User: The target is a carboxymuconolactone decarboxylase family protein from Lactobacillus. Its site is mostly helical, with hydrophobic and aromatic side chains bordered by charged ones.

Target sequence: MSIKDEAQAAHANLLAKTDPEALERINHFAFDELQNDVDLPDRTKMLSTLAYLLGCQGLDEYKIMLPVALDNSVSPVGAKEVLYQAPDYLGLSRVLPFFKATNDILTARGIKLPLAG

Starting 64-residue minibinder: MSDSPYTPEQQRRGYQLQARFVRTAPDVSEEERRRAVVRIAAAKADPGASPEERRRAAERELER

In silico complex, binder last:
């Protein structure tokens, strides 16, 4: 299953029955505009997408895309590295909810915290 | 027609963090890094920006 297929399934589980027009707009933005434009390895492309969502303060979409990233070669340490670089640019208060969401998702996936380096 | 769920200011911050991450990514060759930063900087530029304006935007991002 490709990254795009997995992410689209997650978006569909959320919106397909209640908001099909919004689903199409979100998928178009996420995959036809945001990710089509860069020639990067899949791991780095997914991490760069998480960084974009953090900068946008797109917490709900970040919560959808982080599991997709973890399923497609992104390590828990790699995902955390995106968060560690952000406070100087966004302020800690804007980054903290993303730390919490990341920890919750890692814990739900059986990954122990703190991460082994 | 843009249907982004984010305001222009949010999108600019998103592209800024994206570019910063790519600049420091350890798993990307120098050439891949430069191409990606240029593309991300161009996406941050206004839709009507000239190729020269996009190039200058990319150069600024590479220096940050």
């Amino acid at each position: 299953m490709s990254i795009k297929d997995e992410a689209q399934a997650a978006h569909a589980n959320l919106l397909a029955k209640t908001d099909p027009e919004a689903l199409e707009r979100i998928n178009h933005f996420a995959f036809d505009e945001l990710q089509n434009d860069v020639d990067l390895p899949d791991r780095t492309k997914m991490l760069s997408t998480l960084a974009y969502l953090l900068g946008c303060q797109g917490l709900d979409e970040y919560k959808i895309m982080l599991p997709v990233a973890l399923d497609n070669s992104v390590s828990p340490v790699g995902a955390k590295e995106v968060l560690y670089q952000a406070p100087d640019y966004l302020g800690l208060s804007r980054v903290l909810p993303f730390f919490k969401a990341t920890n919750d998702i890692l814990t739900a996936r059986g990954i122990k915290l703190p991460l082994a380096g | 027609m843009s249907d982004s769920p984010y305001t222009p200011e949010q999108q600019r911050r998103g592209y800024q963090l994206q570019a910063r991450f790519v600049r420091t990514a350890p798993d990307v060759s120098e050439e891949e890094r430069r191409r990606a930063v240029v593309r991300i900087a161009a996406a941050k530029a206004d839709p009507g920006a000239s190729p020269e304006e996009r190039r200058r935007a990319a150069e600024r991002e590479l220096e940050r």

Model: None of these binders has been made or tested, so all structures and binding effects are predictions.

User: The first round is D3Q, at a binder loop residue resting against target R25. Does it compromise recognition of the target?

Model: No, predicted recognition is essentially unaffected. Q3 finds no lasting partner, suggesting that the contact contributes little. We keep the starting design.

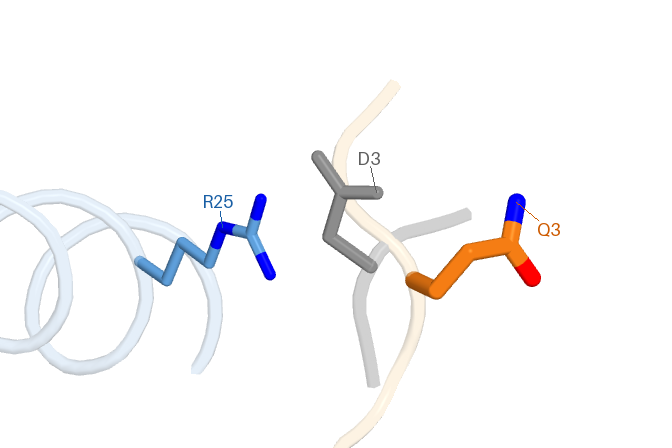
D3Q beside target R25, with the old side chain gray, the new one orange and target residues blue. Throughout, dashed lines are the polar contacts of just the one model drawn; the text counts only contacts that most of the models share.

User: Binder Y6 nestles among target F29, Y52, L53, C56 and G58. How does Y6D look for binding?

Model: Very poor; predicted binding deteriorates sharply, and the binder's placement becomes uncertain. A small, charged aspartate probably cannot replace a ring in this largely nonpolar patch. We keep Y6.

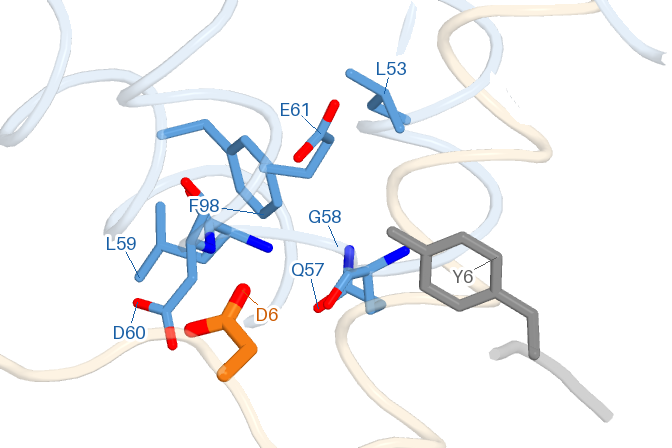
Y6D overlaid on the earlier pose, near target L53, G58 and E61.

User: Binder A25 only grazes target T44. Does A25V cost us anything?

Model: Yes, the prediction is weaker binding, with no dependable pose. This loop may lack room for a branched side chain, so alanine stays.

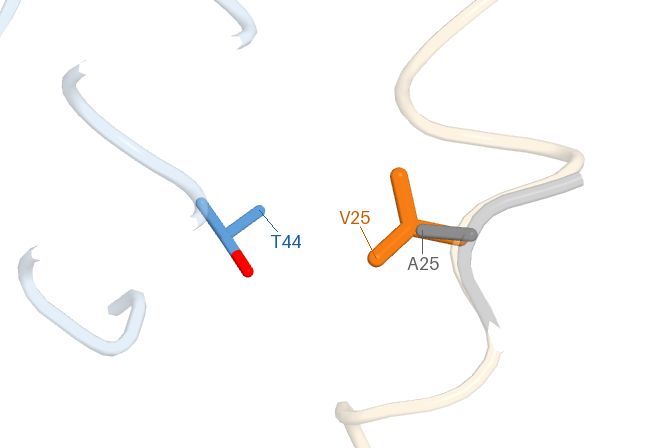
A25V beside target T44.

User: Binder R39, on the second helix, touches target V38 and forms a salt bridge with target D37. Does R39K compromise recognition?

Model: No, modelled recognition is about the same. Lysine only brushes those residues, while binder Q16 gains contact with target Y89. The salt bridge seems dispensable, but the mutation is not adopted.

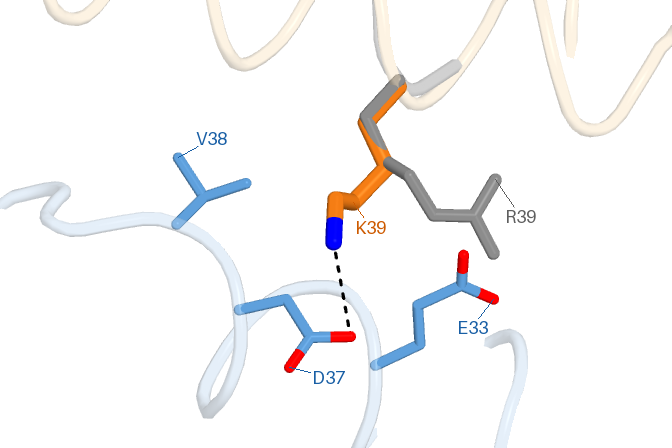
R39K near target E33, D37 and V38, with the old binder overlaid on the new pose.

User: Next come R13A, F21A and A25K. Binder R13 touches target G55 near the like-charged R94, F21 lies against target L47, S48 and V82, and A25 grazes target T44. How do they look?

Model: Very poor; computed binding falls steeply, and no reliable pose emerges. Losing the phenylalanine's hydrophobic surface or crowding position 25 could explain it, but the effects cannot be separated. All are discarded.

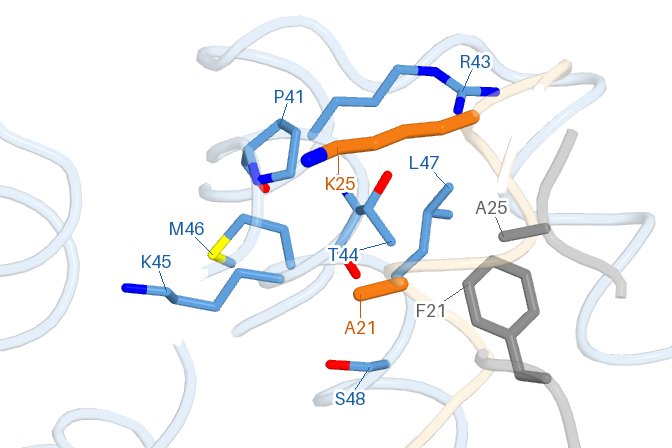
F21A and A25K overlaid on the earlier pose, near target T44, L47 and S48.

User: What about R13T, G14V and Q18P? Besides R13, these replace binder G14, which skims target A51, Y52, G55 and C56, and Q18, which touches target Y52 and hydrogen-bonds to the target's S48 backbone. Do they cost us anything?

Model: Yes, much of the predicted binding is lost, and the pose is in doubt. Proline cannot make that hydrogen bond and tends to disrupt helices, while valine may not fit where glycine sits. Either could contribute, and the set is dropped.

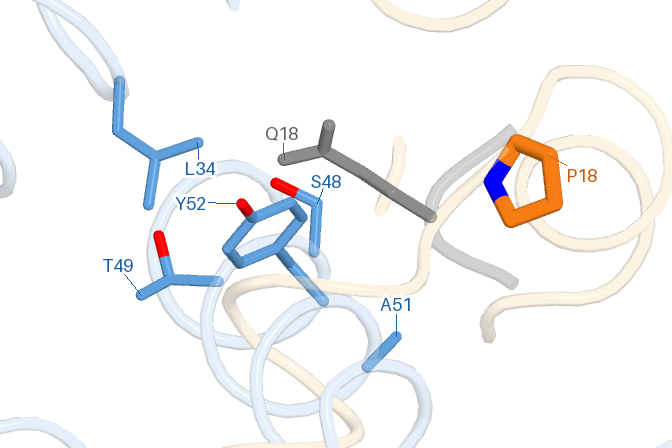
Q18P overlaid on the earlier pose, near target S48 and Y52.

User: Do D3E, Y6F, R13A and G14A compromise recognition? The original binder residues meet target R25, the F29 patch, G55 and the surface around A51, respectively.

Model: Yes, predicted recognition is severely compromised, with no trustworthy placement. Even a methyl group at position 14 might crowd the target, though losing the tyrosine hydroxyl or the arginine could also matter. The starting design stands.

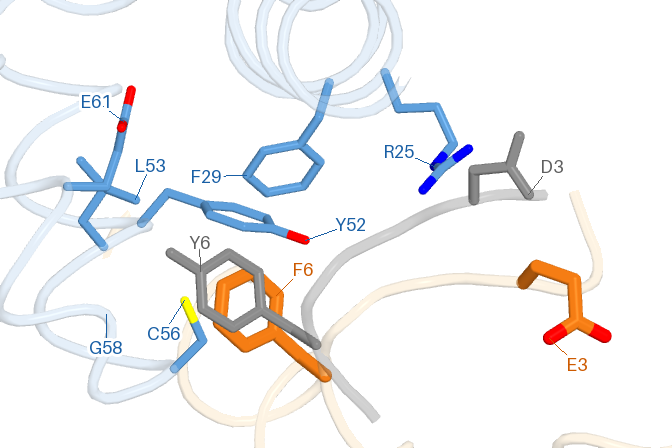
Y6F and D3E, with target R25, F29, Y52 and C56.

User: Binder R20 lies against target Y89 and hydrogen-bonds to it. How does R20A look?

Model: Promising: predicted binding improves. Alanine still touches Y89 without the hydrogen bond, and binder Q16 now meets that ring too. Perhaps a small, helix-friendly residue settles against it more easily than a long, flexible one. This becomes the best design so far.

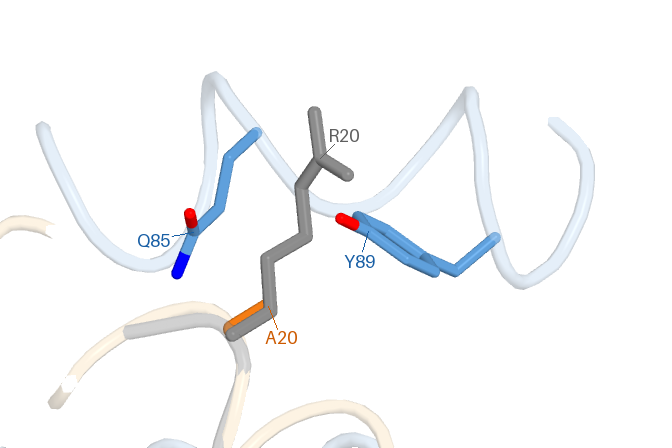
R20A beside target Q85 and Y89.

User: On that design, try Y6F, Q11L, Y15L and E61A. In the binder, Y6 contacts target L53, C56 and G58, Q11 brushes target F29, Y52 and C56, Y15 meets target L34 and Y52, and E61 has no steady partner. Do they cost us anything?

Model: Yes, the expected loss of binding is large. F6 touches target F29, C56 and G58 but not L53, L11 makes only glancing contacts, and L15 keeps Y52 but loses L34. Binder V28 also leaves target T44. Both tyrosines may matter, though neither is isolated here. We carry forward only R20A.

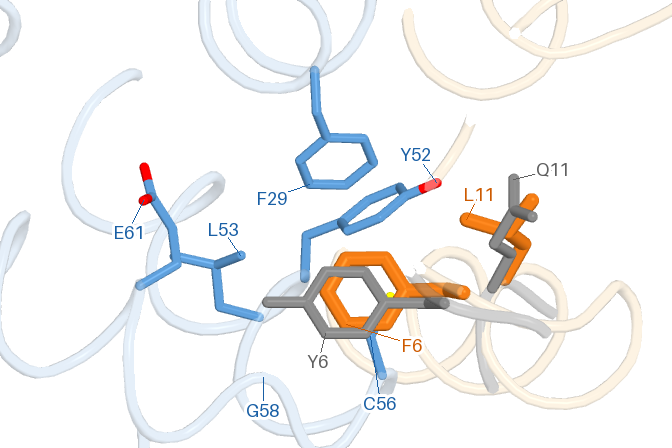
Y6F and Q11L near target F29, Y52, L53 and C56.

User: Do G14L, A25F, R39L and R54K compromise recognition? Binder G14 and A25 make the light contacts already described, R39 touches target D37, and R54 skims target E33.

Model: Yes, modelled recognition is far worse, and the pose is unresolved. Added bulk at 14 or 25 is a plausible cause, consistent with the earlier substitutions there. None is kept.

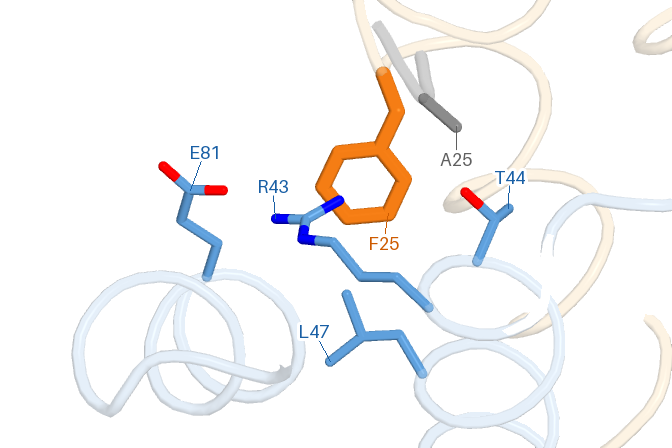
A25F overlaid on the earlier pose, near target R43, T44 and L47.

User: How do T7S, V28I and R39K look? Binder T7 has no steady contact, V28 sits against target L40, P41 and T44, and R39 touches target D37.

Model: Promising: computed binding improves. I28 keeps the same partners, S7 has none, and K39 brushes target D37 and D39. Binder S2 gains a hydrogen bond to target E33, and binder D3 a salt bridge to target R25. Isoleucine may fill its patch better, but the credit is shared. All three join the best design so far.

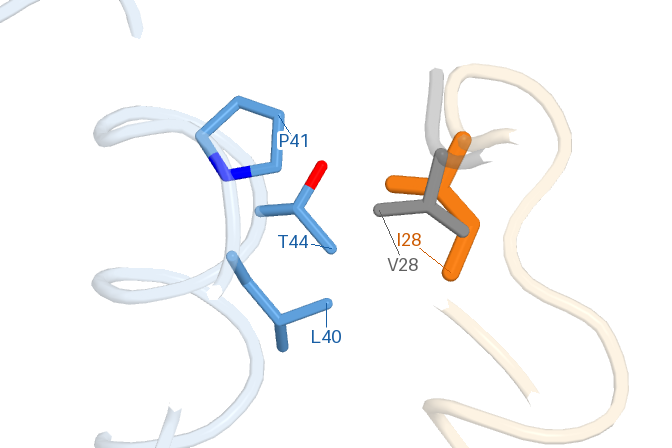
V28I against target L40, P41 and T44.

User: Next are A19L, V22L, E32T and V37I. Binder A19 and V37 lack steady contacts, V22 grazes target L40 and S48, and E32 touches target P41. Do they cost us anything?

Model: No, the design gains predicted binding. L19 and I37 remain unengaged, L22 brushes target T44, and T32 brushes target V38, D39 and L40. Binder R13 reaches target L90, but the new S2 and D3 bonds disappear, and binder Q18 packs less against target S48. Removing a negative charge near target D39 might help, though the contacts give no clear explanation. We keep all four.

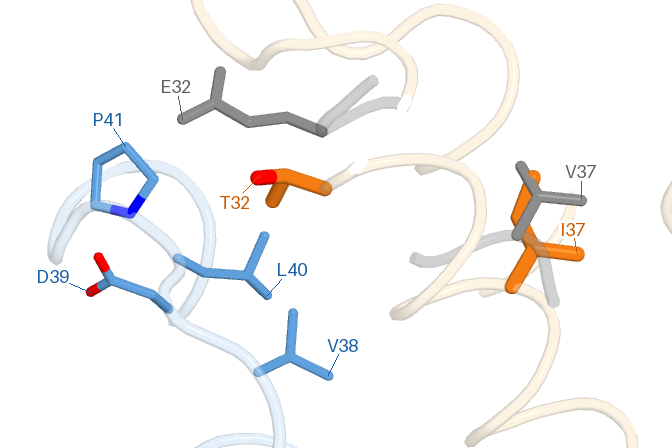
E32T and V37I, with target V38, D39, L40 and P41.

User: Binder A36 lightly touches target L34, V38 and L40. Does A36M compromise recognition?

Model: No, expected recognition hardly changes. Methionine fits against target V38 and L40, while binder K39 loses contact with target D37. There seems to be room for bulk but no net reward, so A36 stays.

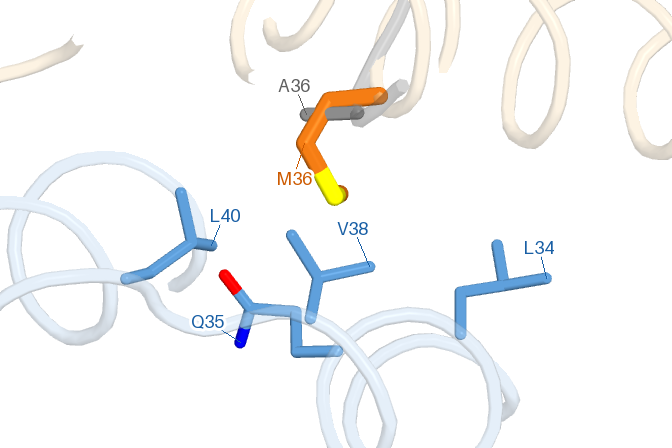
A36M near target L34, V38 and L40.

User: Binder R23 just reaches target Y89. How does R23K look?

Model: Unremarkable, with predicted binding about unchanged. Lysine has no steady partner, suggesting a peripheral position. Binder L22 and T32 gain contact with target L34 and L40, respectively, while binder K39 leaves target D37. We keep R23.

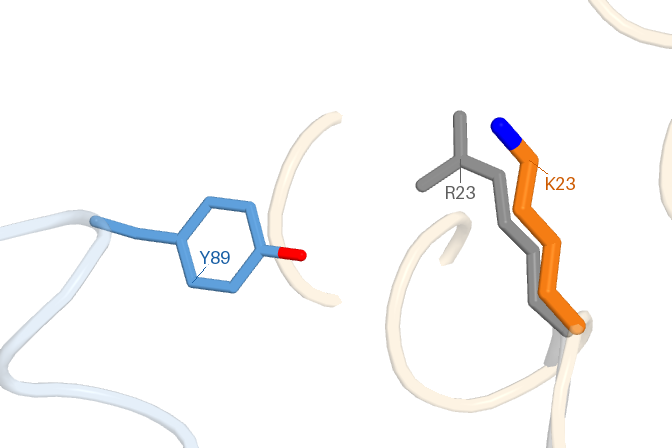
R23K near target Y89.

User: Do R13K, L17Y and L22E cost us anything? Binder R13 touches target G55 and L90, L17 sits among target A51, G55, A86, Y89 and L90, and L22 grazes target T44.

Model: Yes, predicted binding drops heavily, with no convincing pose. Tyrosine may overfill the leucine's pocket, although the shorter lysine or the added negative charge could contribute. The set is dropped.

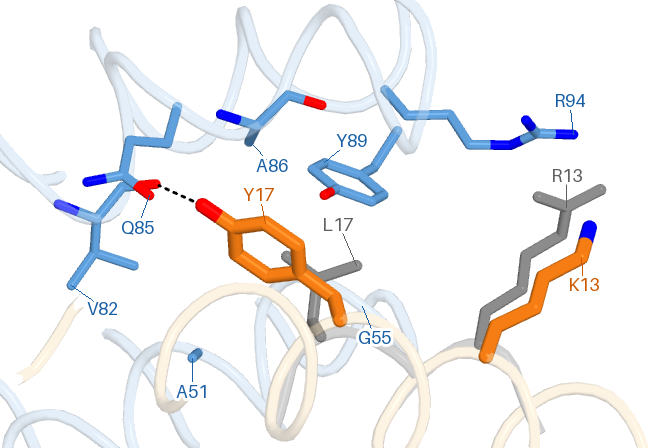
L17Y and R13K near target A51, G55, A86, Y89 and R94.

User: Binder A42, on the second helix, has no steady target contact. Does A42E compromise recognition?

Model: No, predicted recognition improves. Glutamate has no steady partner either, though binder D3 gains a backbone hydrogen bond with target R25, and binder T32 settles against target L40. The effect may be indirect, and the contacts don't establish its cause. We keep it.

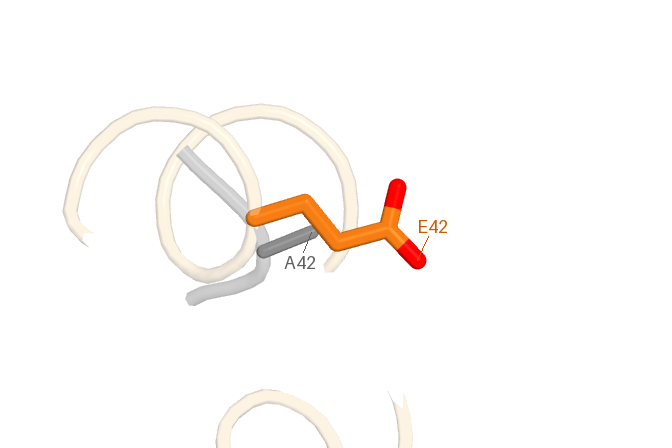
A42E, with no target residue close enough to be drawn.

User: Which design is best overall?

Model: The one carrying T7S, A19L, R20A, V22L, V28I, E32T, V37I, R39K and A42E. Its predicted binding is far better than at the start, and its modelled interface is confident.

Final sequence: MSDSPYSPEQQRRGYQLQLAFLRTAPDISEETRRRAIVKIAEAKADPGASPEERRRAAERELER

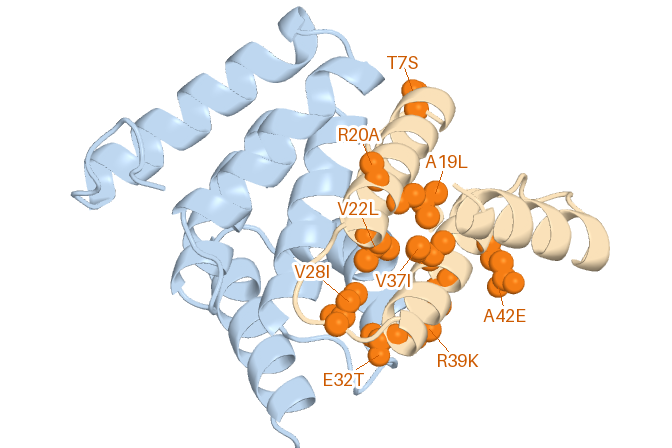
The final complex, with the target pale blue, the binder pale orange and the mutated side chains as orange spheres.

User: What does this target want from a binder?

Model: The predictions favor tyrosine at binder position 6, against target L53, C56 and G58, followed by a largely hydrophobic helix face. There, binder Y15 meets target Y52, L17 fills the pocket around target A51 and L90, and F21 covers target T44, L47 and S48. Binder Q10 and Q18 add hydrogen bonds to the target backbone at C56 and S48, and alanine at 20 is preferred to arginine beside target Y89. Further along, binder I28 provides nonpolar contact with target L40 and P41, while binder D27 pairs with target R43, and binder R35 with target D37 and D39.

The predictions disfavor aspartate at binder position 6 and valine at 25. They also suggest keeping G14 small, retaining R13, L17 and F21, and avoiding proline at 18, although that evidence comes only from combined mutations. Binder positions 3, 23, 36 and 39 appear more forgiving.